# Designing a minibinder against a 2Fe-2S domain

How does a protein grip a surface where charged and nonpolar groups lie side by side? Our site combines a helical stretch bearing aspartates, leucine and alanine with a neighbouring cysteine-containing loop. Carboxylates are costly to strip of water, while hydrocarbon generally benefits from burial, and a binder must accommodate both.

The target is a 2Fe-2S iron-sulfur cluster binding domain-containing protein from Paraburkholderia elongata, possibly just one domain of it. All structures and outcomes here come from computation, not from experiment.

Target sequence: MSNINPIENQPHAESVLADVQTVASLVLTTREGLTHRLEARPGLSVMEIIRDAGIDELLALCGGSCSCATCHVYIDPEFEGRLGRMSDDENDLLDAASNRKANSRLSCQLLFRDELEGLKVTIAQD

Starting minibinder, 76 residues: DFLLYLLNKHEFKSSPMKTYGNIAKKYVKAKRKYRNGKSSGEKAEFYKRVLSNIVEAHPPYDKDIILIREILRILQ

Here is the predicted structure of the unmutated complex.
Amino acid sequence: MSNINPIENQPHAESVLADVQTVASLVLTTREGLTHRLEARPGLSVMEIIRDAGIDELLALCGGSCSCATCHVYIDPEFEGRLGRMSDDENDLLDAASNRKANSRLSCQLLFRDELEGLKVTIAQD
Amino acid sequence: DFLLYLLNKHEFKSSPMKTYGNIAKKYVKAKRKYRNGKSSGEKAEFYKRVLSNIVEAHPPYDKDIILIREILRILQ
């Protein structure tokens, strides 16, 4: 004869906190073709997001001042209308890169915003 | 023209350094235009700032950096 025993555990009350953090992201493709979905916070540049993720493949010597061309990426054309305008300085530095394409940007010049959720970024082969 | 020759002949050792070499060539050309009265000099000043930051961020004994530093010194 079996008896039903009481359930010994109660629902935990503390699990609620994890639900409030839906973090925006971007999708990075490395030079070898591997994709990574990276945590992206508004106000960070795309370069900062990639470097904060520990992806050393992106070299960014200028720290975001648009004074080098080492943070060169390709942006999926789907996002073209949502990017900030390219300055003359950014254009000039990109012109020094032999692998420049129509969708080339310096990732330090792209501030992440909520409109850029899911931004598709490829590290340029330089 | 001598500076462009040196830059074209020099073998930059890495992908970033090749890009820096191309920026140095743009600096030489922009500086010549300014000195010939064909520009305001704004582009030359921009490239000068970029190259100066590059030199400052790399070991001073690097052969690529030494060449870039000499370009900056000669054209300043």

The binder meets the target through its second helix, including positions 15 to 26, and its third, including positions 43 to 53. Every swap is made in the binder, and each mutant is built on and compared with the best design so far.

## Lys43Glu and Phe46Glu

Lys43 forms a salt bridge with target Asp92, and Phe46 rests against target Asp89 and Leu93. Turning both into glutamate is predicted to reduce affinity sharply. No reliable bound arrangement emerges. Added negative charge probably repels the aspartates, though we cannot divide the blame between the swaps. Both are dropped.

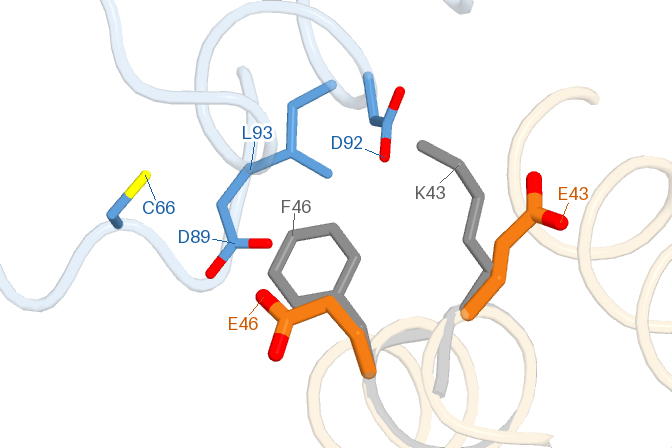
Lys43Glu and Phe46Glu laid onto the earlier design's pose near target Asp89, Asp92 and Leu93, with old side chains gray, new ones orange and target residues blue. Throughout, dashed lines are the polar contacts of just the one model drawn; the discussion ignores those that don't recur across predictions.

## Ser15Lys

Ser15 touches and hydrogen-bonds to Asp126, the target's last residue. The lysine mutant is computed to be roughly equivalent. It keeps the contact but loses the hydrogen bond and forms no salt bridge, which suggests that this bond matters little. Serine stays.

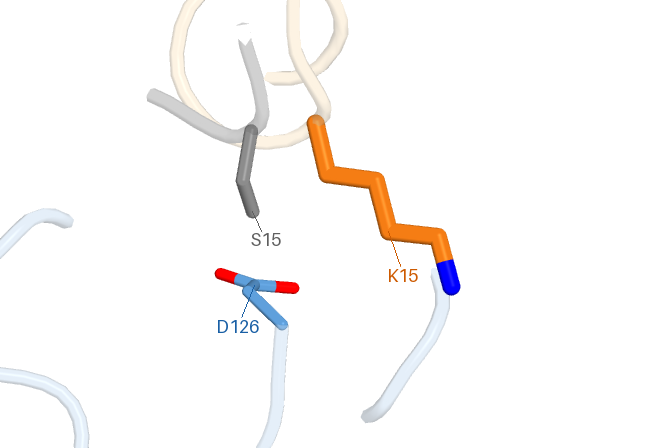
Ser15Lys beside target Asp126.

## Tyr47Phe

Tyr47, on the third helix, leans on target Asp92. With phenylalanine here, the binder is expected to bind more readily. The ring touches the same residue, so the contacts do not explain the gain. Perhaps the hydroxyl was shielded from water without finding a partner. We carry Phe47 forward.

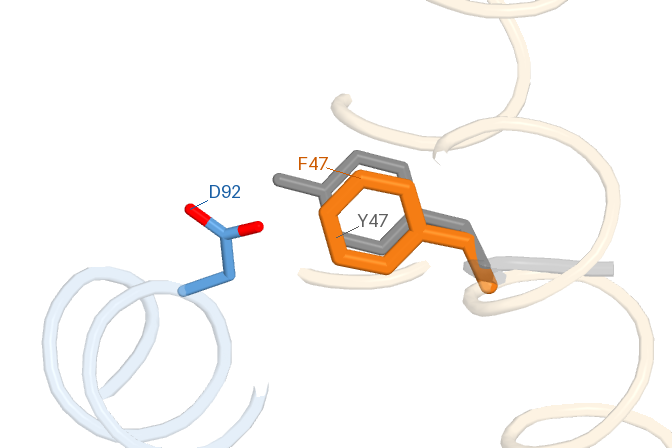
Tyr47Phe beside target Asp92.

## Pro16Ala and Thr19Phe

On the second helix, Pro16 only grazes target Leu59 and Asp126, while Thr19 touches target Ala96. Together, these swaps strengthen predicted binding.

Ala16 has no persistent partner, but Phe19 reaches target Cys68, Ala69, Leu93, Ala96 and Ala97. Elsewhere, binder Ser15, Tyr20 and Val50 lose their packing against target Asp126, Thr70 and Leu93, respectively. A ring covering the nonpolar patch between loop and helix plausibly outweighs those losses, although this mutant alone cannot separate the swaps. Both are kept.

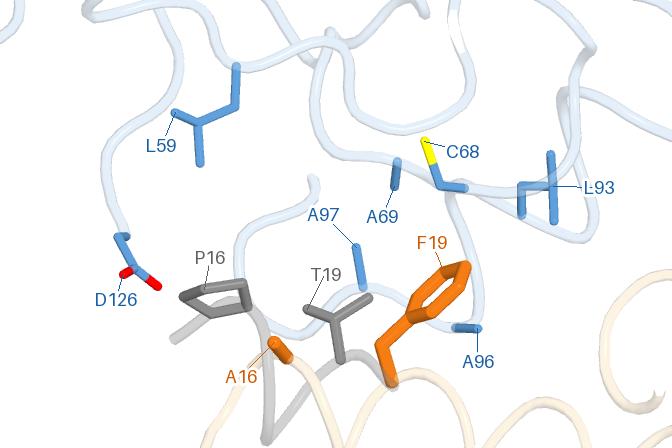
Pro16Ala and Thr19Phe, with target Leu59, Cys68, Ala69, Leu93, Ala96, Ala97 and Asp126.

## Val50Lys

Val50 sits against Ser67 in the target's loop. If lysine is introduced, binding is expected to weaken greatly. Lys50 still touches Ser67 and adds a hydrogen bond to the backbone of target Cys66. That bond probably cannot repay the cost of confining a long side chain and partly burying its charge. Valine stays.

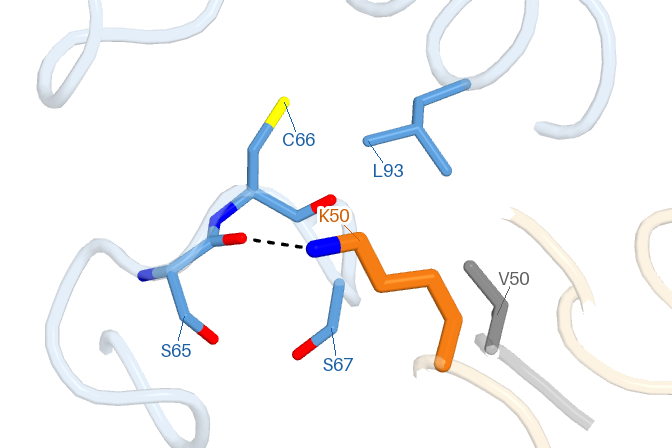
Val50Lys near target Cys66, Ser67 and Leu93.

## Phe19Thr

Phe19 spans target Cys68, Ala69, Leu93, Ala96 and Ala97. Restoring threonine while retaining Ala16 gives a computed outcome that is negative for binding.

Thr19 reaches only Ala96, and the binder shifts. Its Tyr20 regains target Thr70, its Ile23 and Val50 settle against target Leu93, and Ile23 leaves Ala96. This reversal isolates position 19 and supports the idea that the ring's broad coverage is valuable. We keep Phe19.

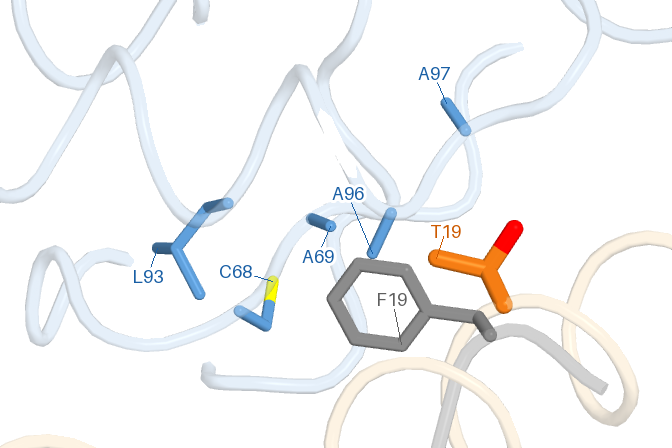
Phe19Thr with target Cys68, Ala69, Leu93, Ala96 and Ala97.

## Ile23Val and Lys43Asn

Ile23 contacts target Ala96, and Lys43 pairs with the charge of target Asp92. Incorporating both swaps is predicted to cut affinity heavily. The shorter Val23 hardly reaches Ala96, and Asn43 offers Asp92 a hydrogen bond in place of the salt bridge. Looser packing, lost charge attraction or both could be responsible. Neither swap is kept.

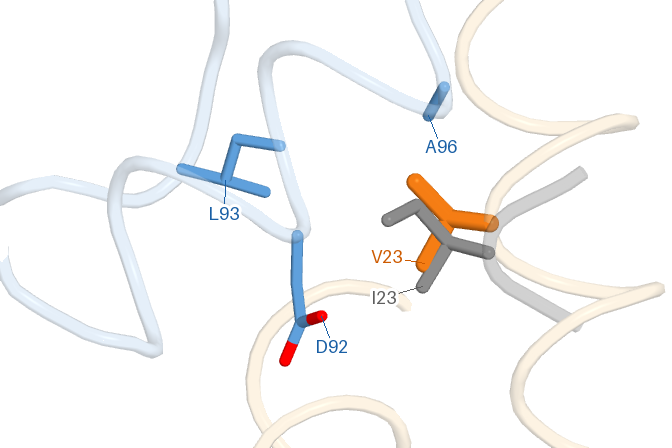
Ile23Val near target Asp92, Leu93 and Ala96.

## Asn22Asp

Asn22 lies against target Ala96 and hydrogen-bonds to its backbone. The aspartate mutant is modelled as far worse. Asp22 loses the bond and only brushes Ala96. Despite its similar shape, aspartate lacks the amide's hydrogen-bond donor and brings negative charge toward an acidic surface, a likely double penalty. Asparagine stays.

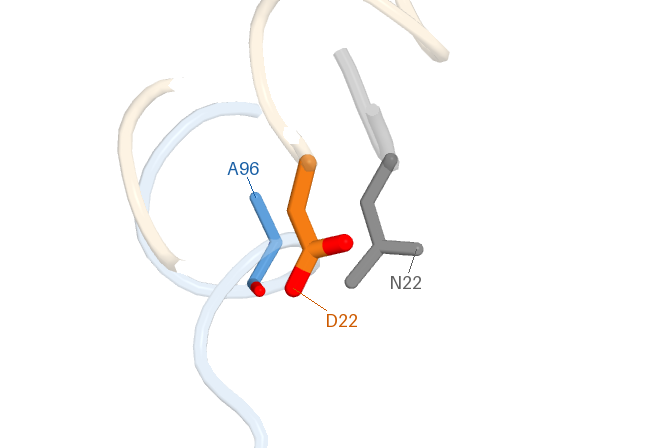
Asn22Asp beside target Ala96.

## Asn22Pro

This swap replaces the same asparagine, with its packing and backbone hydrogen bond at target Ala96. With proline, the binder is expected to bind much less readily. The model finds no convincing placement for it. Proline has no backbone NH and may distort the helix that also carries Phe19 and Ile23. We discard it.

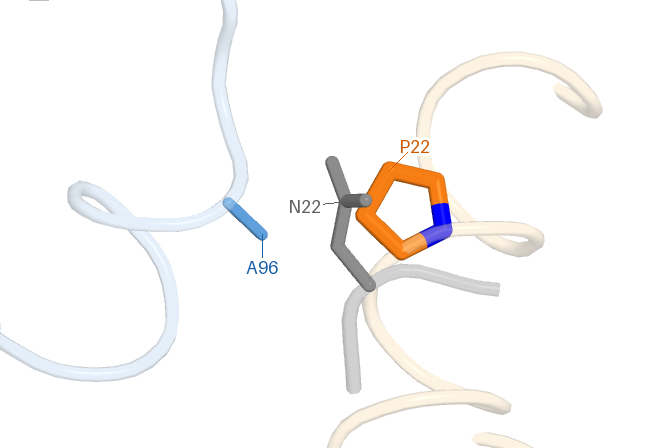
Asn22Pro beside target Ala96.

## Phe46Asn

Phe46 covers target Asp89 and Leu93. Asparagine here weakens predicted binding severely. The complex has no dependable geometry, so we cannot read new contacts. Presumably a small polar amide cannot replace the ring's surface against the leucine. Phenylalanine stays.

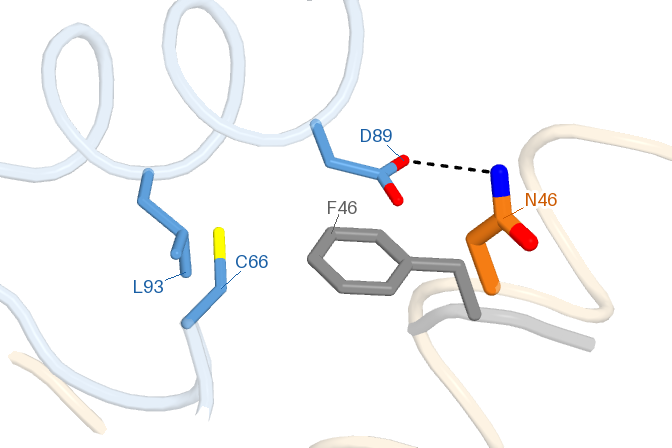
Phe46Asn near target Cys66, Asp89 and Leu93.

## Lys43Arg

Lys43 makes its salt bridge with target Asp92. If arginine is introduced, binding is expected to improve.

Arg43 forms salt bridges with target Asp89 and Asp92, rests on target Asp88 and hydrogen-bonds to that residue's backbone. Its broad guanidinium group donates hydrogen bonds in several directions, which likely suits clustered carboxylates better than lysine's single amino group. The gain comes even though binder Glu42 now lies near the like charge of Asp89. We carry Arg43 forward.

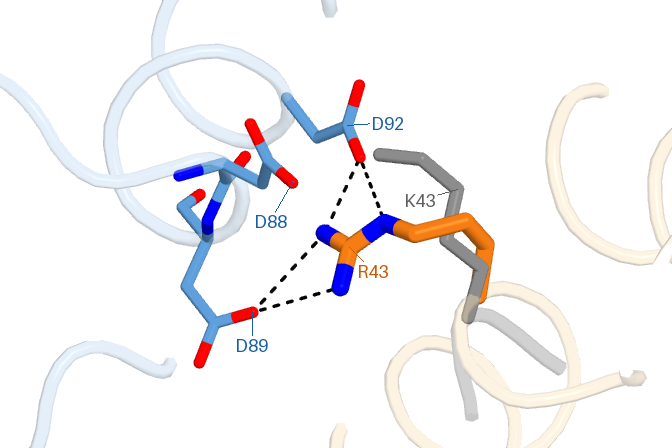
Lys43Arg with target Asp88, Asp89 and Asp92.

## Arg43Ile

Arg43 engages target Asp88, Asp89 and Asp92. Replacing it with isoleucine gives a computed outcome that is strongly negative for binding. No credible binding mode remains. Isoleucine offers the aspartates neither charge nor side-chain hydrogen bonds, so this single swap supports the inference that position 43 needs a cation. Arginine stays.

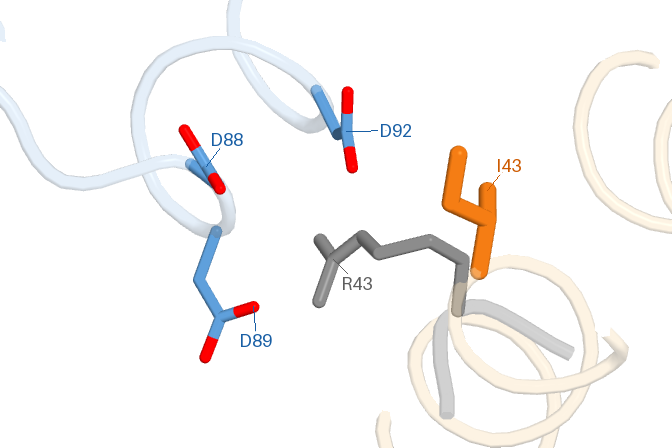
Arg43Ile with target Asp88, Asp89 and Asp92.

## Phe46Trp

We return to Phe46, which lies across target Asp89 and Leu93. Incorporating tryptophan is predicted to reduce affinity greatly.

Trp46 retains those contacts and hydrogen-bonds to Asp89. Binder Lys26 also gains contact with target Asp92, and binder Glu42 no longer sits close to Asp89. These changes look helpful and do not explain the loss, though the larger ring may fit awkwardly. We keep phenylalanine.

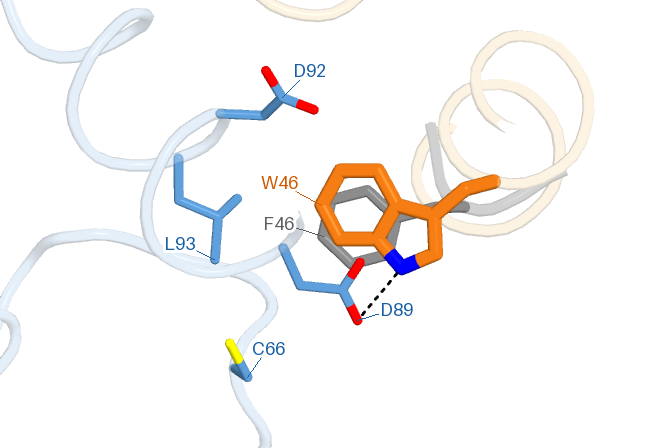
Phe46Trp near target Cys66, Asp89, Asp92 and Leu93.

## Asn22Gln and Phe46Tyr

Asn22 touches target Ala96 and bonds to its backbone, while Phe46 contacts target Asp89 and Leu93. The double mutant is computed to be about equivalent.

Gln22 keeps the packing but loses the hydrogen bond. Tyr46 keeps the ring's contacts and adds a hydrogen bond to the backbone of target Cys66, while binder Lys26 picks up target Asp92. Both swaps may be harmless, or a gain may cancel a loss. Either way, the bond at position 22 is not indispensable in this combination. Neither swap is adopted.

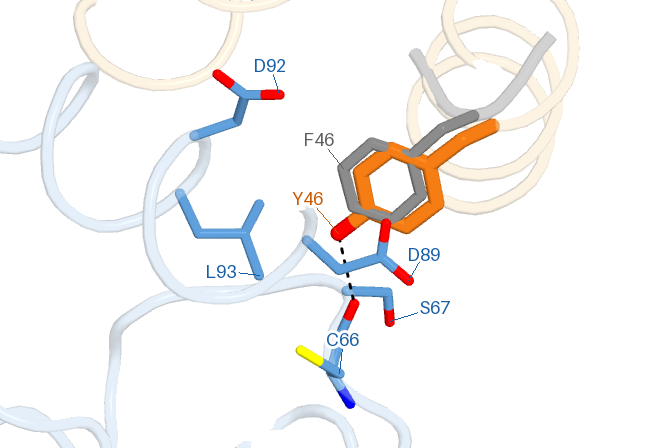
Phe46Tyr near target Cys66, Ser67, Asp89, Asp92 and Leu93.

## Phe46Ser

Here the ring resting on target Asp89 and Leu93 gives way to serine. The binder is now expected to bind far less readily. As with asparagine, the model yields no trustworthy complex. Taken with tryptophan, this suggests that the space suits a ring close to phenylalanine's size. Phe46 stays.

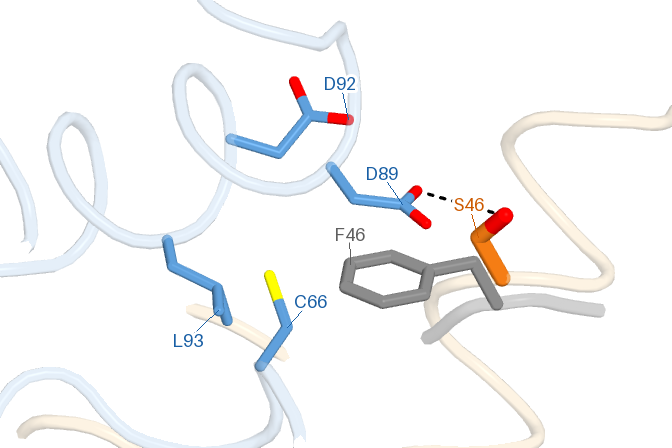
Phe46Ser near target Cys66, Asp89, Asp92 and Leu93.

## Phe47Ala

Phe47 lies against target Asp92. Trimming it to alanine leaves predicted binding about as it is.

Ala47 makes no lasting target contact, but binder Lys26 now touches Asp92, and binder Glu42 is no longer close to target Asp89. The ring thus seems dispensable, and the earlier gain from Tyr47Phe may reflect removal of the hydroxyl more than useful packing. With no clear advantage to alanine, we retain Phe47.

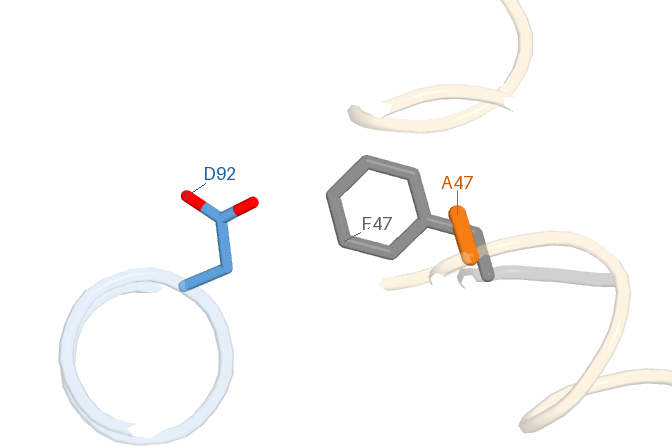
Phe47Ala beside target Asp92.

## The resulting design

The best design overall carries Pro16Ala, Thr19Phe, Lys43Arg and Tyr47Phe. It is predicted to bind far better than the starting design, and its interface is modelled with confidence.

Final sequence: DFLLYLLNKHEFKSSAMKFYGNIAKKYVKAKRKYRNGKSSGERAEFFKRVLSNIVEAHPPYDKDIILIREILRILQ

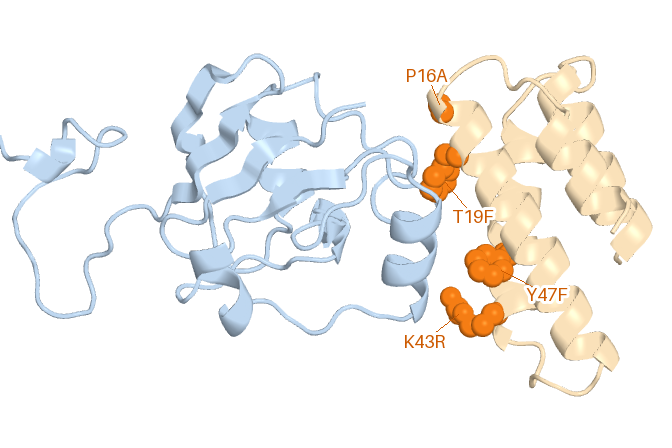
The whole final complex, with the target pale blue, the binder pale orange and the side chains that differ from the start as orange spheres.

## What this target wants from a binder

The predictions favor nonpolar cover over the target's hydrophobic patch, with positive charge at its acidic edge. Binder positions 19, 43 and 46 have the clearest support. Position 19 suits phenylalanine, spanning target Cys68, Ala69, Leu93 and Ala96. Position 43 suits arginine, which engages target Asp88, Asp89 and Asp92. Position 46 suits phenylalanine over target Asp89 and Leu93, with tyrosine tolerated at least alongside Gln22.

Around these, the models favor a neutral amide at position 22 against target Ala96 and valine at position 50 against target Ser67. Binder Ile23 adds packing on Ala96 and Lys26 forms a salt bridge with target Asp95, although neither is tested alone. Positions 15 and 47 appear more permissive, though phenylalanine is preferred to tyrosine at 47.

The predictions argue against aspartate or proline at 22, loss of positive charge at 43, small polar residues or tryptophan at 46, and lysine at 50. As Lys50 and Trp46 illustrate, an extra hydrogen bond can accompany much weaker predicted binding, so judge the fit of the whole side chain.